# Side-chain changes in a minibinder against ribosome-binding factor A

The target is bacterial ribosome-binding factor A.

Target sequence: MKERRFQRLVETVRAEVEDILRTGIADPRLGFITITRVKLSPDATHAFIFYSTLGTDDERRQSQDAVESAKGYARRLLAERMSLRTVPELHFIHDTSIEEGEEVLRIMRNLGRNDG

Starting minibinder: PFVNEEGIVFSTEQFRRFADIVVGLVEEARRIEDPRERRRAAEATAAIVRAGGKLFGLENDDIQILMYLTLEAANDEKALELLKSQFQSLANQ

Predicted complex (target, then binder):
Amino acid sequence: MKERRFQRLVETVRAEVEDILRTGIADPRLGFITITRVKLSPDATHAFIFYSTLGTDDERRQSQDAVESAKGYARRLLAERMSLRTVPELHFIHDTSIEEGEEVLRIMRNLGRNDG
Amino acid sequence: PFVNEEGIVFSTEQFRRFADIVVGLVEEARRIEDPRERRRAAEATAAIVRAGGKLFGLENDDIQILMYLTLEAANDEKALELLKSQFQSLANQ
């Protein structure tokens, strides 16, 4: 597959999934999700969609549950918007790079919990 | 070949051995009956993926994909097959 065509497909999937989550699915828990990156498998049959959320841990969990509940429908809407010849399976990965760094540092500094 | 941030070069064969170790650990985790213990084993394996991914100089996005699939693969054979496919794809770069 030509590299330029592959990159255009990645950009199209990103744009369509962003629009689907923002306006195509009526679930208010999705309203504060931001897609940060999209990667496709080399054969374009799987899309890894990195997203972040605004809010507390509880709000983040609710958004993650909403994403998991909606991903099948999101894929169907994606198929309607794109050519039906390739519709990737969607895998939503919570982008926790900032939170993971802070958690690792906390674990390394404290080596244990204050209460068991 | 793989080159990390320290400039150390690893062969494709070394990467495939790392991938085989990860897949083997996931297969062991899948045999654990208790869901909490199975999840802990998968999380331990994902930590190995993170450390090994950094060692081999993988991009952060690829490391995060491998960690995600490692966690999913403990309970989902389709995710395990995708994990294997992702390792193969990275090995063929």
């Amino acid at each position: 597959m030509k590299e330029r065509r592959f990159q255009r497909l990645v950009e199209t999937v990103r744009a369509e999934v962003e629009d689907i989550l923002r306006t195509g699915i009526a679930d208010p828990r999705l309203g504060f999700i931001t897609i940060t990156r999209v990667k496709l498998s080399p054969d374009a049959t799987h899309a890894f969609i990195f997203y972040s959320t605004l809010g507390t841990d509880d709000e983040r969990r609710q958004s993650q549950d909403a994403v998991e509940s909606a991903k099948g429908y999101a894929r169907r809407l994606l198929a309607e918007r794109m050519s039906l010849r390739t519709v990737p399976e969607l895998h939503f990965i919570h982008d926790t790079s900032i939170e993971e760094g802070e958690e690792v540092l906390r674990i390394m500094r404290n080596l244990g919990r204050n209460d068991g | 070949p793989f080159v990390n941030e320290e400039g150390i070069v690893f062969s494709t064969e070394q990467f495939r051995r790392f991938a085989d170790i990860v897949v083997g650990l996931v297969e062991e985790a899948r045999r654990i009956e208790d869901p909490r213990e199975r999840r802990r084993a998968a999380e331990a394996t994902a930590a190995i993926v993170r450390a090994g991914g950094k060692l081999f100089g993988l991009e952060n996005d690829d490391i995060q994909i491998l960690m995600y699939l490692t966690l999913e693969a403990a309970n989902d054979e389709k995710a395990l097959e995708l994990l294997k496919s992702q390792f193969q794809s990275l090995a063929n770069q």

Nothing here is measured in a laboratory: every structure and every outcome comes from a predictive model.

## Position 61 on helix 3

The first round makes the change D61Y in the binder's helix 3. The old aspartate has no contacts to report, because the starting design cannot be placed reliably on the target. The change is predicted to strengthen binding, and this design becomes the incumbent. Y61 lies against target R37, F50 and D95 and forms a hydrogen bond with D95. Tyrosine probably suits this mixed surface because its ring can cover an aromatic neighbor and the stem of an arginine while its hydroxyl meets a carboxylate.

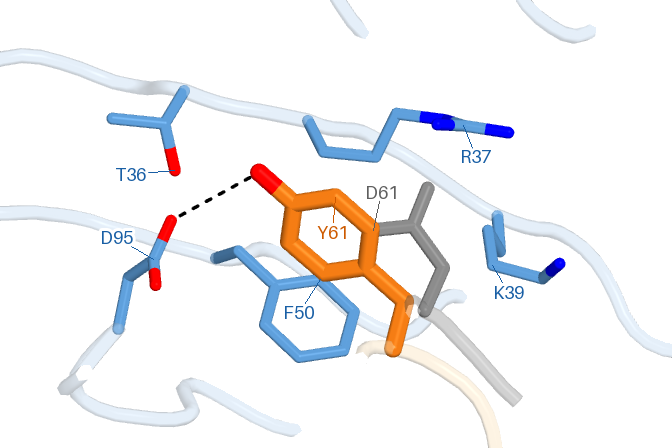
Binder change D61Y, with the old side chain in gray, the new one in orange, and target T36, R37, K39, F50 and D95 in blue. Each close-up shows one of several predicted models, with close polar atoms joined by dashes; only those that persist from model to model count as bonds in the text.

## The margins of the interface

Round 2 combines Q14E+K54R, in binder helices 1 and 2, where neither original residue keeps a steady contact with the target. The pair is predicted to be harmless but no help, so the incumbent stays. The new residues also lack steady contacts, which may explain why the added negative charge matters little.

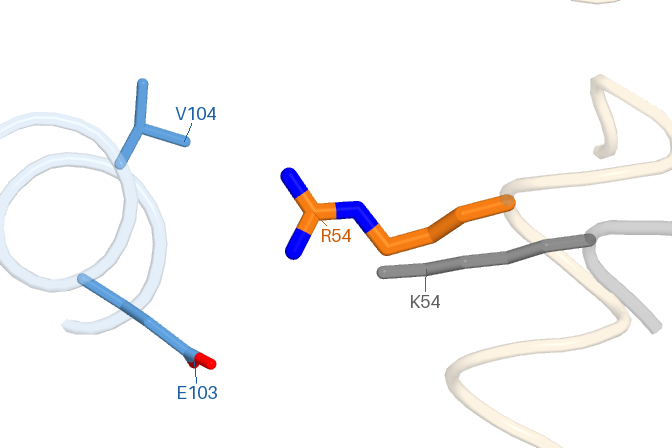
Binder change K54R, shown with target E103 and V104.

Round 3 takes K54R alone, again replacing a lysine with no lasting target partner. Predicted binding is about the same, and the change is not kept. R54 just grazes target E100, while binder Q64 gains a hydrogen bond to target D95. The charge at position 54 is conserved, and so marginal a contact probably adds little.

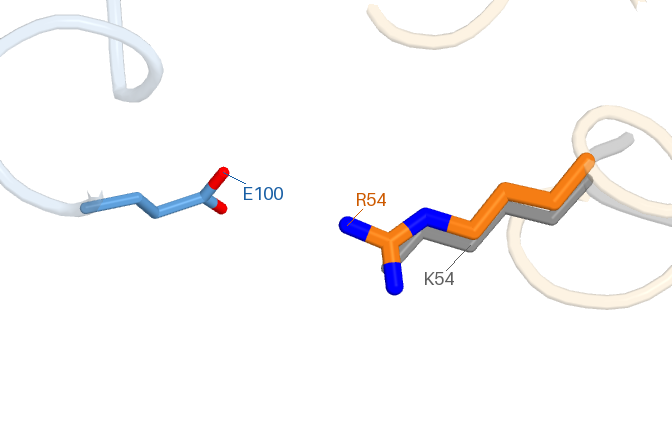
Binder change K54R, shown with target E100.

In round 4, Q64M replaces a helix 3 glutamine that rests on target F50 and forms a hydrogen bond with the backbone of target T96. By the model, the variant is no more or less likely to bind, and Q64 stays. Methionine gives up the hydrogen bond but lies against both F50 and D95. Either that bond is dispensable or the extra packing makes up for it.

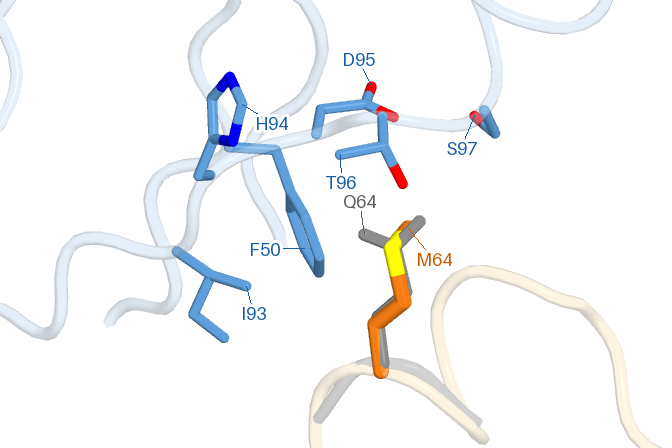
Binder change Q64M among target F50, I93, H94, D95, T96 and S97.

Round 5 tries M67K, at a helix 3 position with no steady target contact. The predicted effect is neutral, leaving the incumbent in place. K67 brushes target E100, and binder Q64 again picks up a hydrogen bond to target D95. The opposite charges form no salt bridge, so the lysine seems too peripheral to matter.

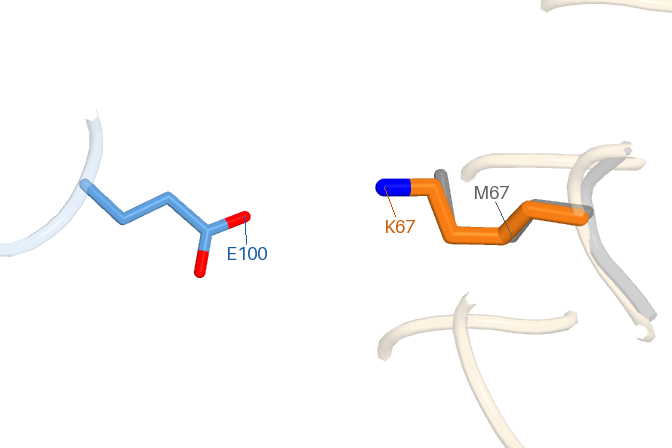
Binder change M67K, shown with target E100.

Round 6 brings together R50S+A51V in helix 2 and N60S+N75D in helix 3. Beforehand, binder R50 forms a salt bridge with target E100, N60 lightly touches target S97, and A51 and N75 have no steady partners. The set is predicted to be helpful, and all four changes enter the incumbent. The salt bridge disappears, S60 keeps the light touch on S97, and the other three new residues make no steady contact. These contacts do not explain the gain, and no single change can take the credit, but the bridge to E100 appears dispensable.

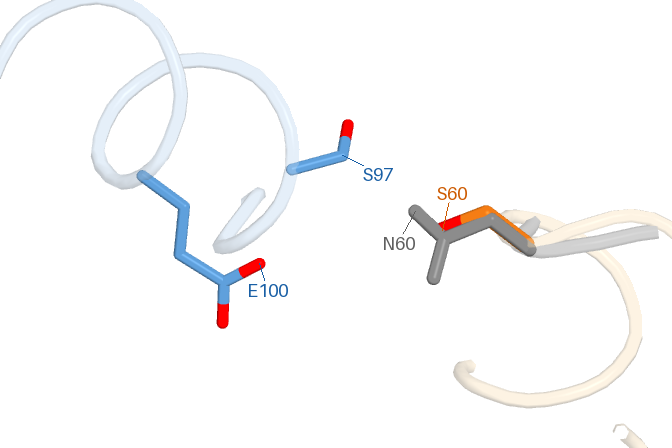
Binder change N60S, shown with target S97 and E100.

## Helices 3 and 4 against the target's strands

Round 7 makes the reversal Y61D, removing the tyrosine that covers target R37, F50 and D95 and donates a hydrogen bond to D95. Predicted binding is far weaker, and Y61 is retained. The aspartate still touches R37 and even forms a salt bridge with it, but it loses F50 and D95. Together with round 1, this suggests that a charge pair cannot replace the ring's broad coverage and its hydrogen bond.

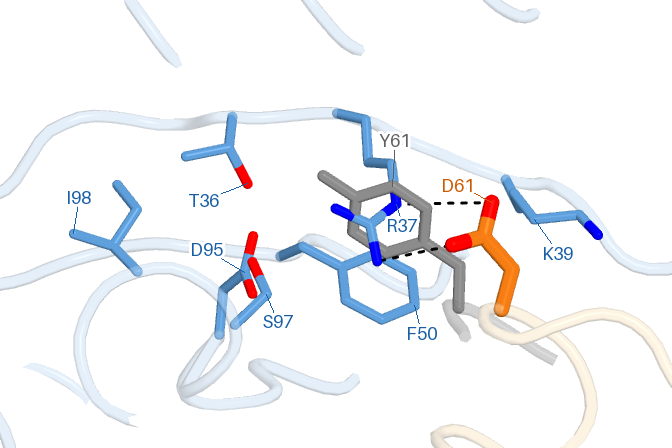
Binder change Y61D among target T36, R37, K39, F50, D95, S97 and I98.

Round 8 introduces I65F. The helix 3 isoleucine it replaces nestles against target K39, F48 and F50. The variant is much less likely to bind, by the model, and is dropped. No dependable pose remains from which to read new contacts. A plausible reason is that the rigid ring is too bulky for the space beside the two target phenylalanines.

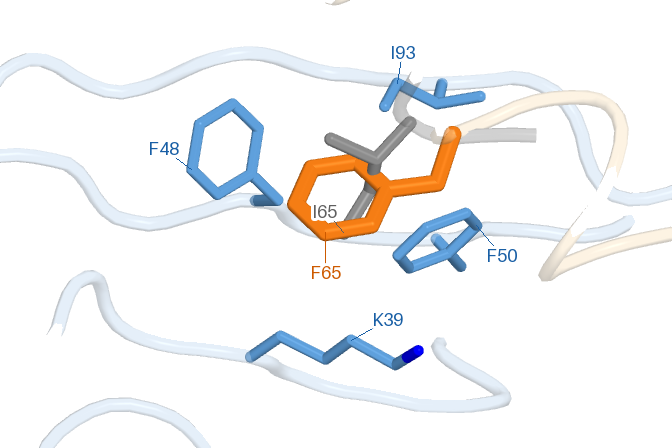
Binder change I65F, shown with target K39, F48, F50 and I93.

At the same position, round 9 tries I65L, exchanging the isoleucine on target K39, F48 and F50 for its isomer. This is predicted to weaken binding, so I65 stays. Leucine reaches only F48, and binder L82 loses its own contact with that ring. New hydrogen bonds from binder Y61 to target T36 and from binder Q64 to target D95 do not compensate. Since size and hydrophobicity hardly differ, the likely cause is shape: isoleucine branches closer to the backbone.

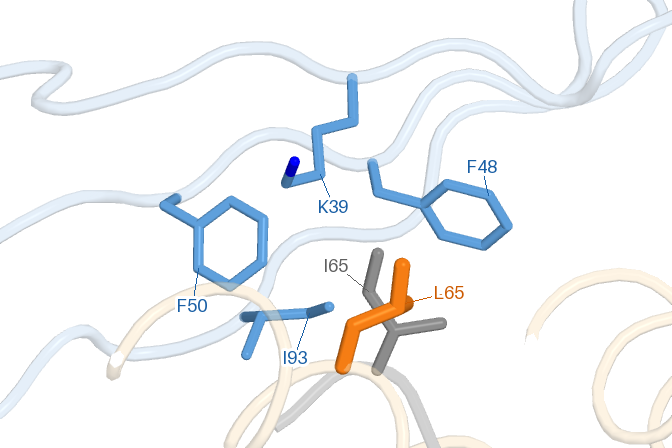
Binder change I65L, shown with target K39, F48, F50 and I93.

Round 10 moves one helical turn along to L69Y, where the leucine sits against target F48. The change is predicted to be very harmful and is discarded. The model can no longer settle on a placement for the binder. Tyrosine's larger ring and polar hydroxyl probably fit poorly into a close, nonpolar contact.

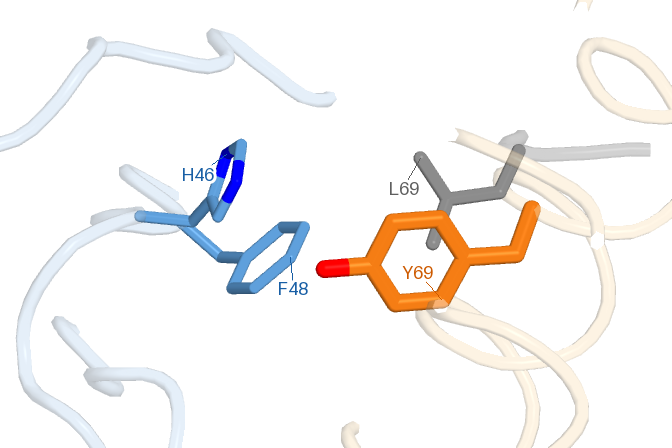
Binder change L69Y, shown with target H46 and F48.

In round 11, L82Q alters a helix 4 leucine that leans on target H46 and F48. By the model, binding becomes far less likely, and the incumbent stands. This variant also lacks a reliable pose. Glutamine is similar in size to leucine, so the trouble is probably its polar amide, which is costly to bury against F48 without hydrogen-bond partners.

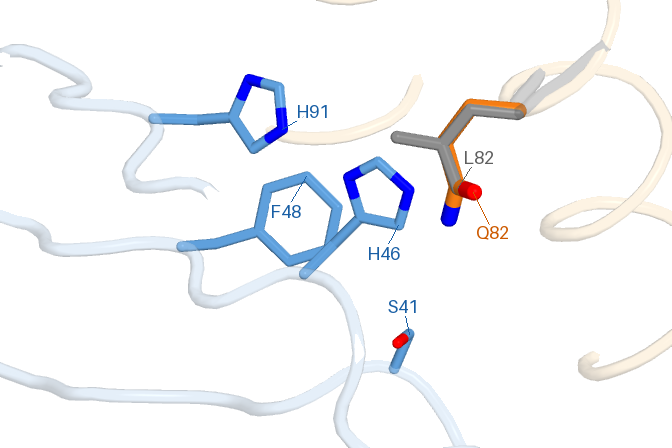
Binder change L82Q, laid onto the earlier design's pose, with target S41, H46, F48 and H91.

Round 12 combines Q64I+I65L+L82M+Q86A across helices 3 and 4. In the incumbent, Q64 touches target F50 and bonds to the T96 backbone, I65 contacts target K39, F48 and F50, L82 contacts target H46 and F48, and Q86 contacts target F48. Predicted binding weakens sharply, and none of the four is kept.

The binder shifts on the target, with I64 touching only F50, L65 only F48, M82 lying on H46 and H91, and A86 making no steady contact. Binder L69 also leaves F48, although binder Y61 gains a hydrogen bond to target T36. Thinner packing around F48 is a likely cause. I65L is already unfavorable alone, but the further loss cannot be assigned to any one change.

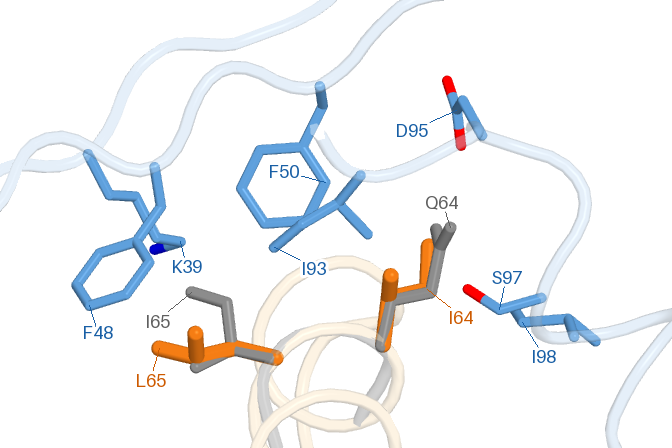
Binder changes Q64I and I65L, with the old binder laid onto the new pose, among target K39, F48, F50, I93, D95, S97 and I98.

Round 13 tests D62H, replacing a helix 3 aspartate that forms a salt bridge with target K39. The change is predicted to weaken binding greatly, so D62 remains. The variant has no trustworthy pose. Histidine is bulkier and lacks the negative charge, which suggests that pairing with K39 helps hold helix 3 in position.

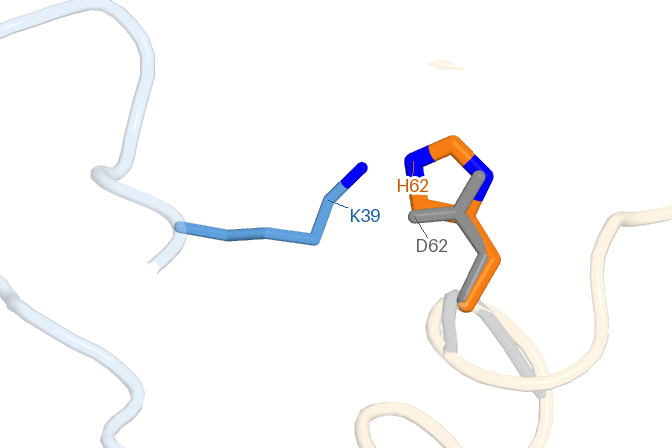
Binder change D62H, laid onto the earlier design's pose, with target K39.

Round 14 returns to the isoleucine that contacts target K39, F48 and F50, this time with I65M. The result is predicted to be harmful and is set aside. Like leucine, methionine keeps only the F48 contact, and a hydrogen bond gained between binder Q64 and target D95 does not make up the difference. All three replacements are hydrophobic, so this site appears to select for isoleucine's compact, branched shape.

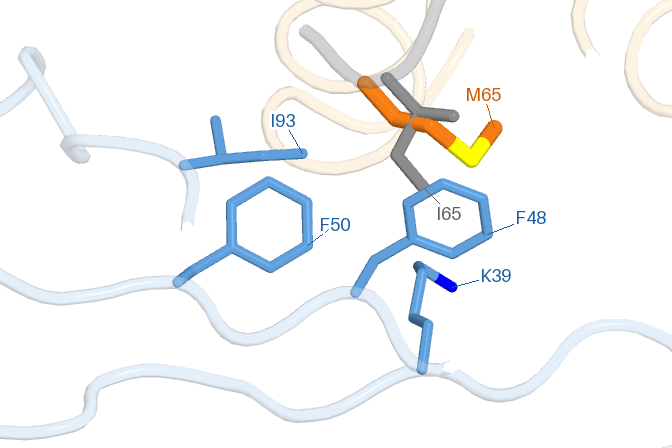
Binder change I65M, shown with target K39, F48, F50 and I93.

## Helix 4 and the edges of the sheet

Round 15 makes the change Q86I in helix 4, where the glutamine rests against target F48. The variant is more likely to bind, by the model, and becomes the incumbent. I86 settles against S41 in a target loop instead of against F48. A compact nonpolar side chain may fit this edge better than a flexible amide, though the exchange of contacts alone does not establish why.

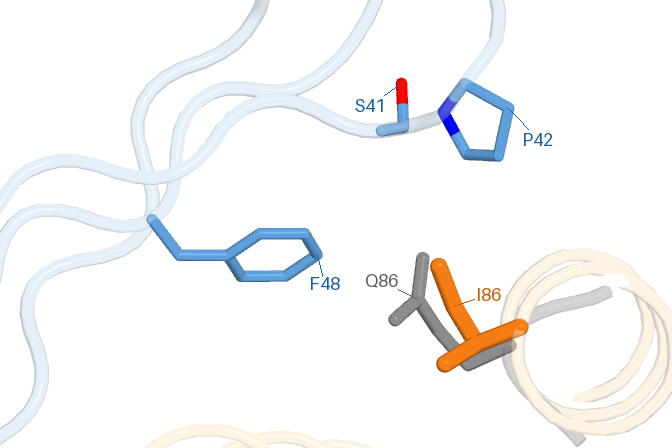
Binder change Q86I, shown with target S41, P42 and F48.

Round 16 pairs S60I in helix 3 with S89L in helix 4. The two serines make only glancing contacts, with target S97 and P42 respectively. Predicted binding is weaker, and both serines stay. L89 now presses on P42, but I60 has no steady partner and binder I86 loses target S41. The leucine may lever helix 4 away from the loop, or the isoleucine may be poorly accommodated; this round cannot separate the two.

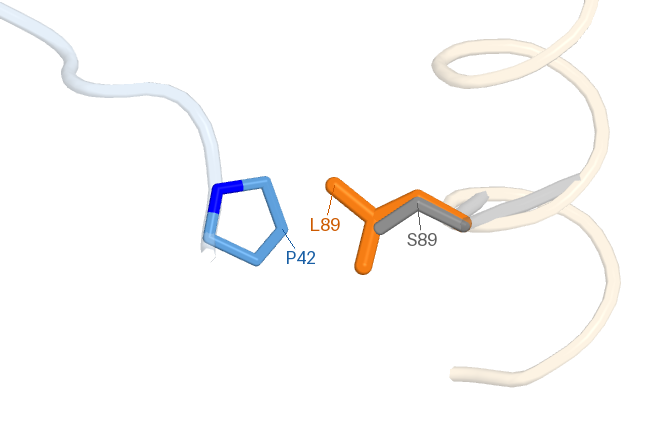
Binder change S89L, with the old binder laid onto the new pose, beside target P42.

Round 17 joins E5P, in a loop near the binder's N-terminus, with A79L in helix 4. Neither old residue is in steady contact with the target. The pair is predicted to strengthen binding and is carried forward. P5 still has no steady partner, whereas L79 reaches target H91. The longer side chain plausibly extends the packed surface, but a contribution from proline stiffening its loop cannot be excluded.

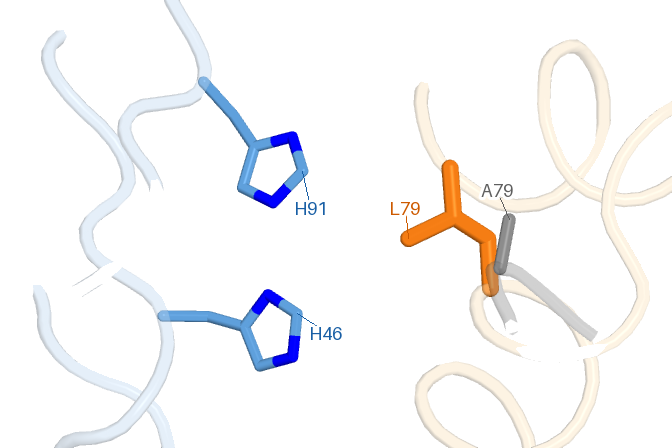
Binder change A79L, shown with target H46 and H91.

## What the target asks of a binder

The best design overall carries E5P+R50S+A51V+N60S+D61Y+N75D+A79L+Q86I. It is far more likely to bind than the starting design, by the model, and its predicted interface is confident.

Final sequence: PFVNPEGIVFSTEQFRRFADIVVGLVEEARRIEDPRERRRAAEATAAIVSVGGKLFGLESYDIQILMYLTLEAADDEKLLELLKSIFQSLANQ

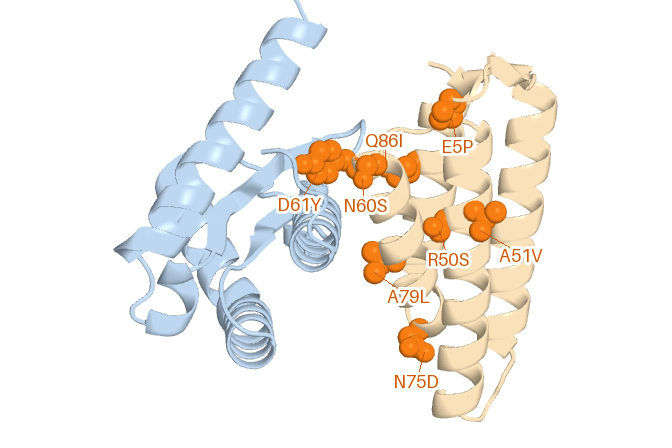
The whole final complex, with the target in pale blue, the binder in pale orange, and side chains that differ from the start as orange spheres.

The predictions favor binder helices 3 and 4 lying across the target's strands, with closely fitted aliphatic side chains around target F48 and F50. At the center, they call for isoleucine at binder position 65 and leucine at 69 and 82. Beside this core, they favor tyrosine at 61, covering target R37 and F50 and bonding to D95, and aspartate at 62, paired with target K39.

At the edges, the model prefers isoleucine at binder position 86, against target S41. It also accepts leucine at 79, against target H91, though this is tested only alongside E5P. Position 64 takes glutamine or methionine against target F50. Binder Y68 forms a hydrogen bond with target H91 and lies against H91 and I93, but it is never varied, so its importance is untested.

The predictions argue against larger rings at binder positions 65 and 69, leucine or methionine at 65, a polar amide at 82, and giving up Y61 or the charge at 62. They also disfavor enlarging 60 and 89 together, and show no gain from reaching toward target E100 with basic side chains at 54 or 67.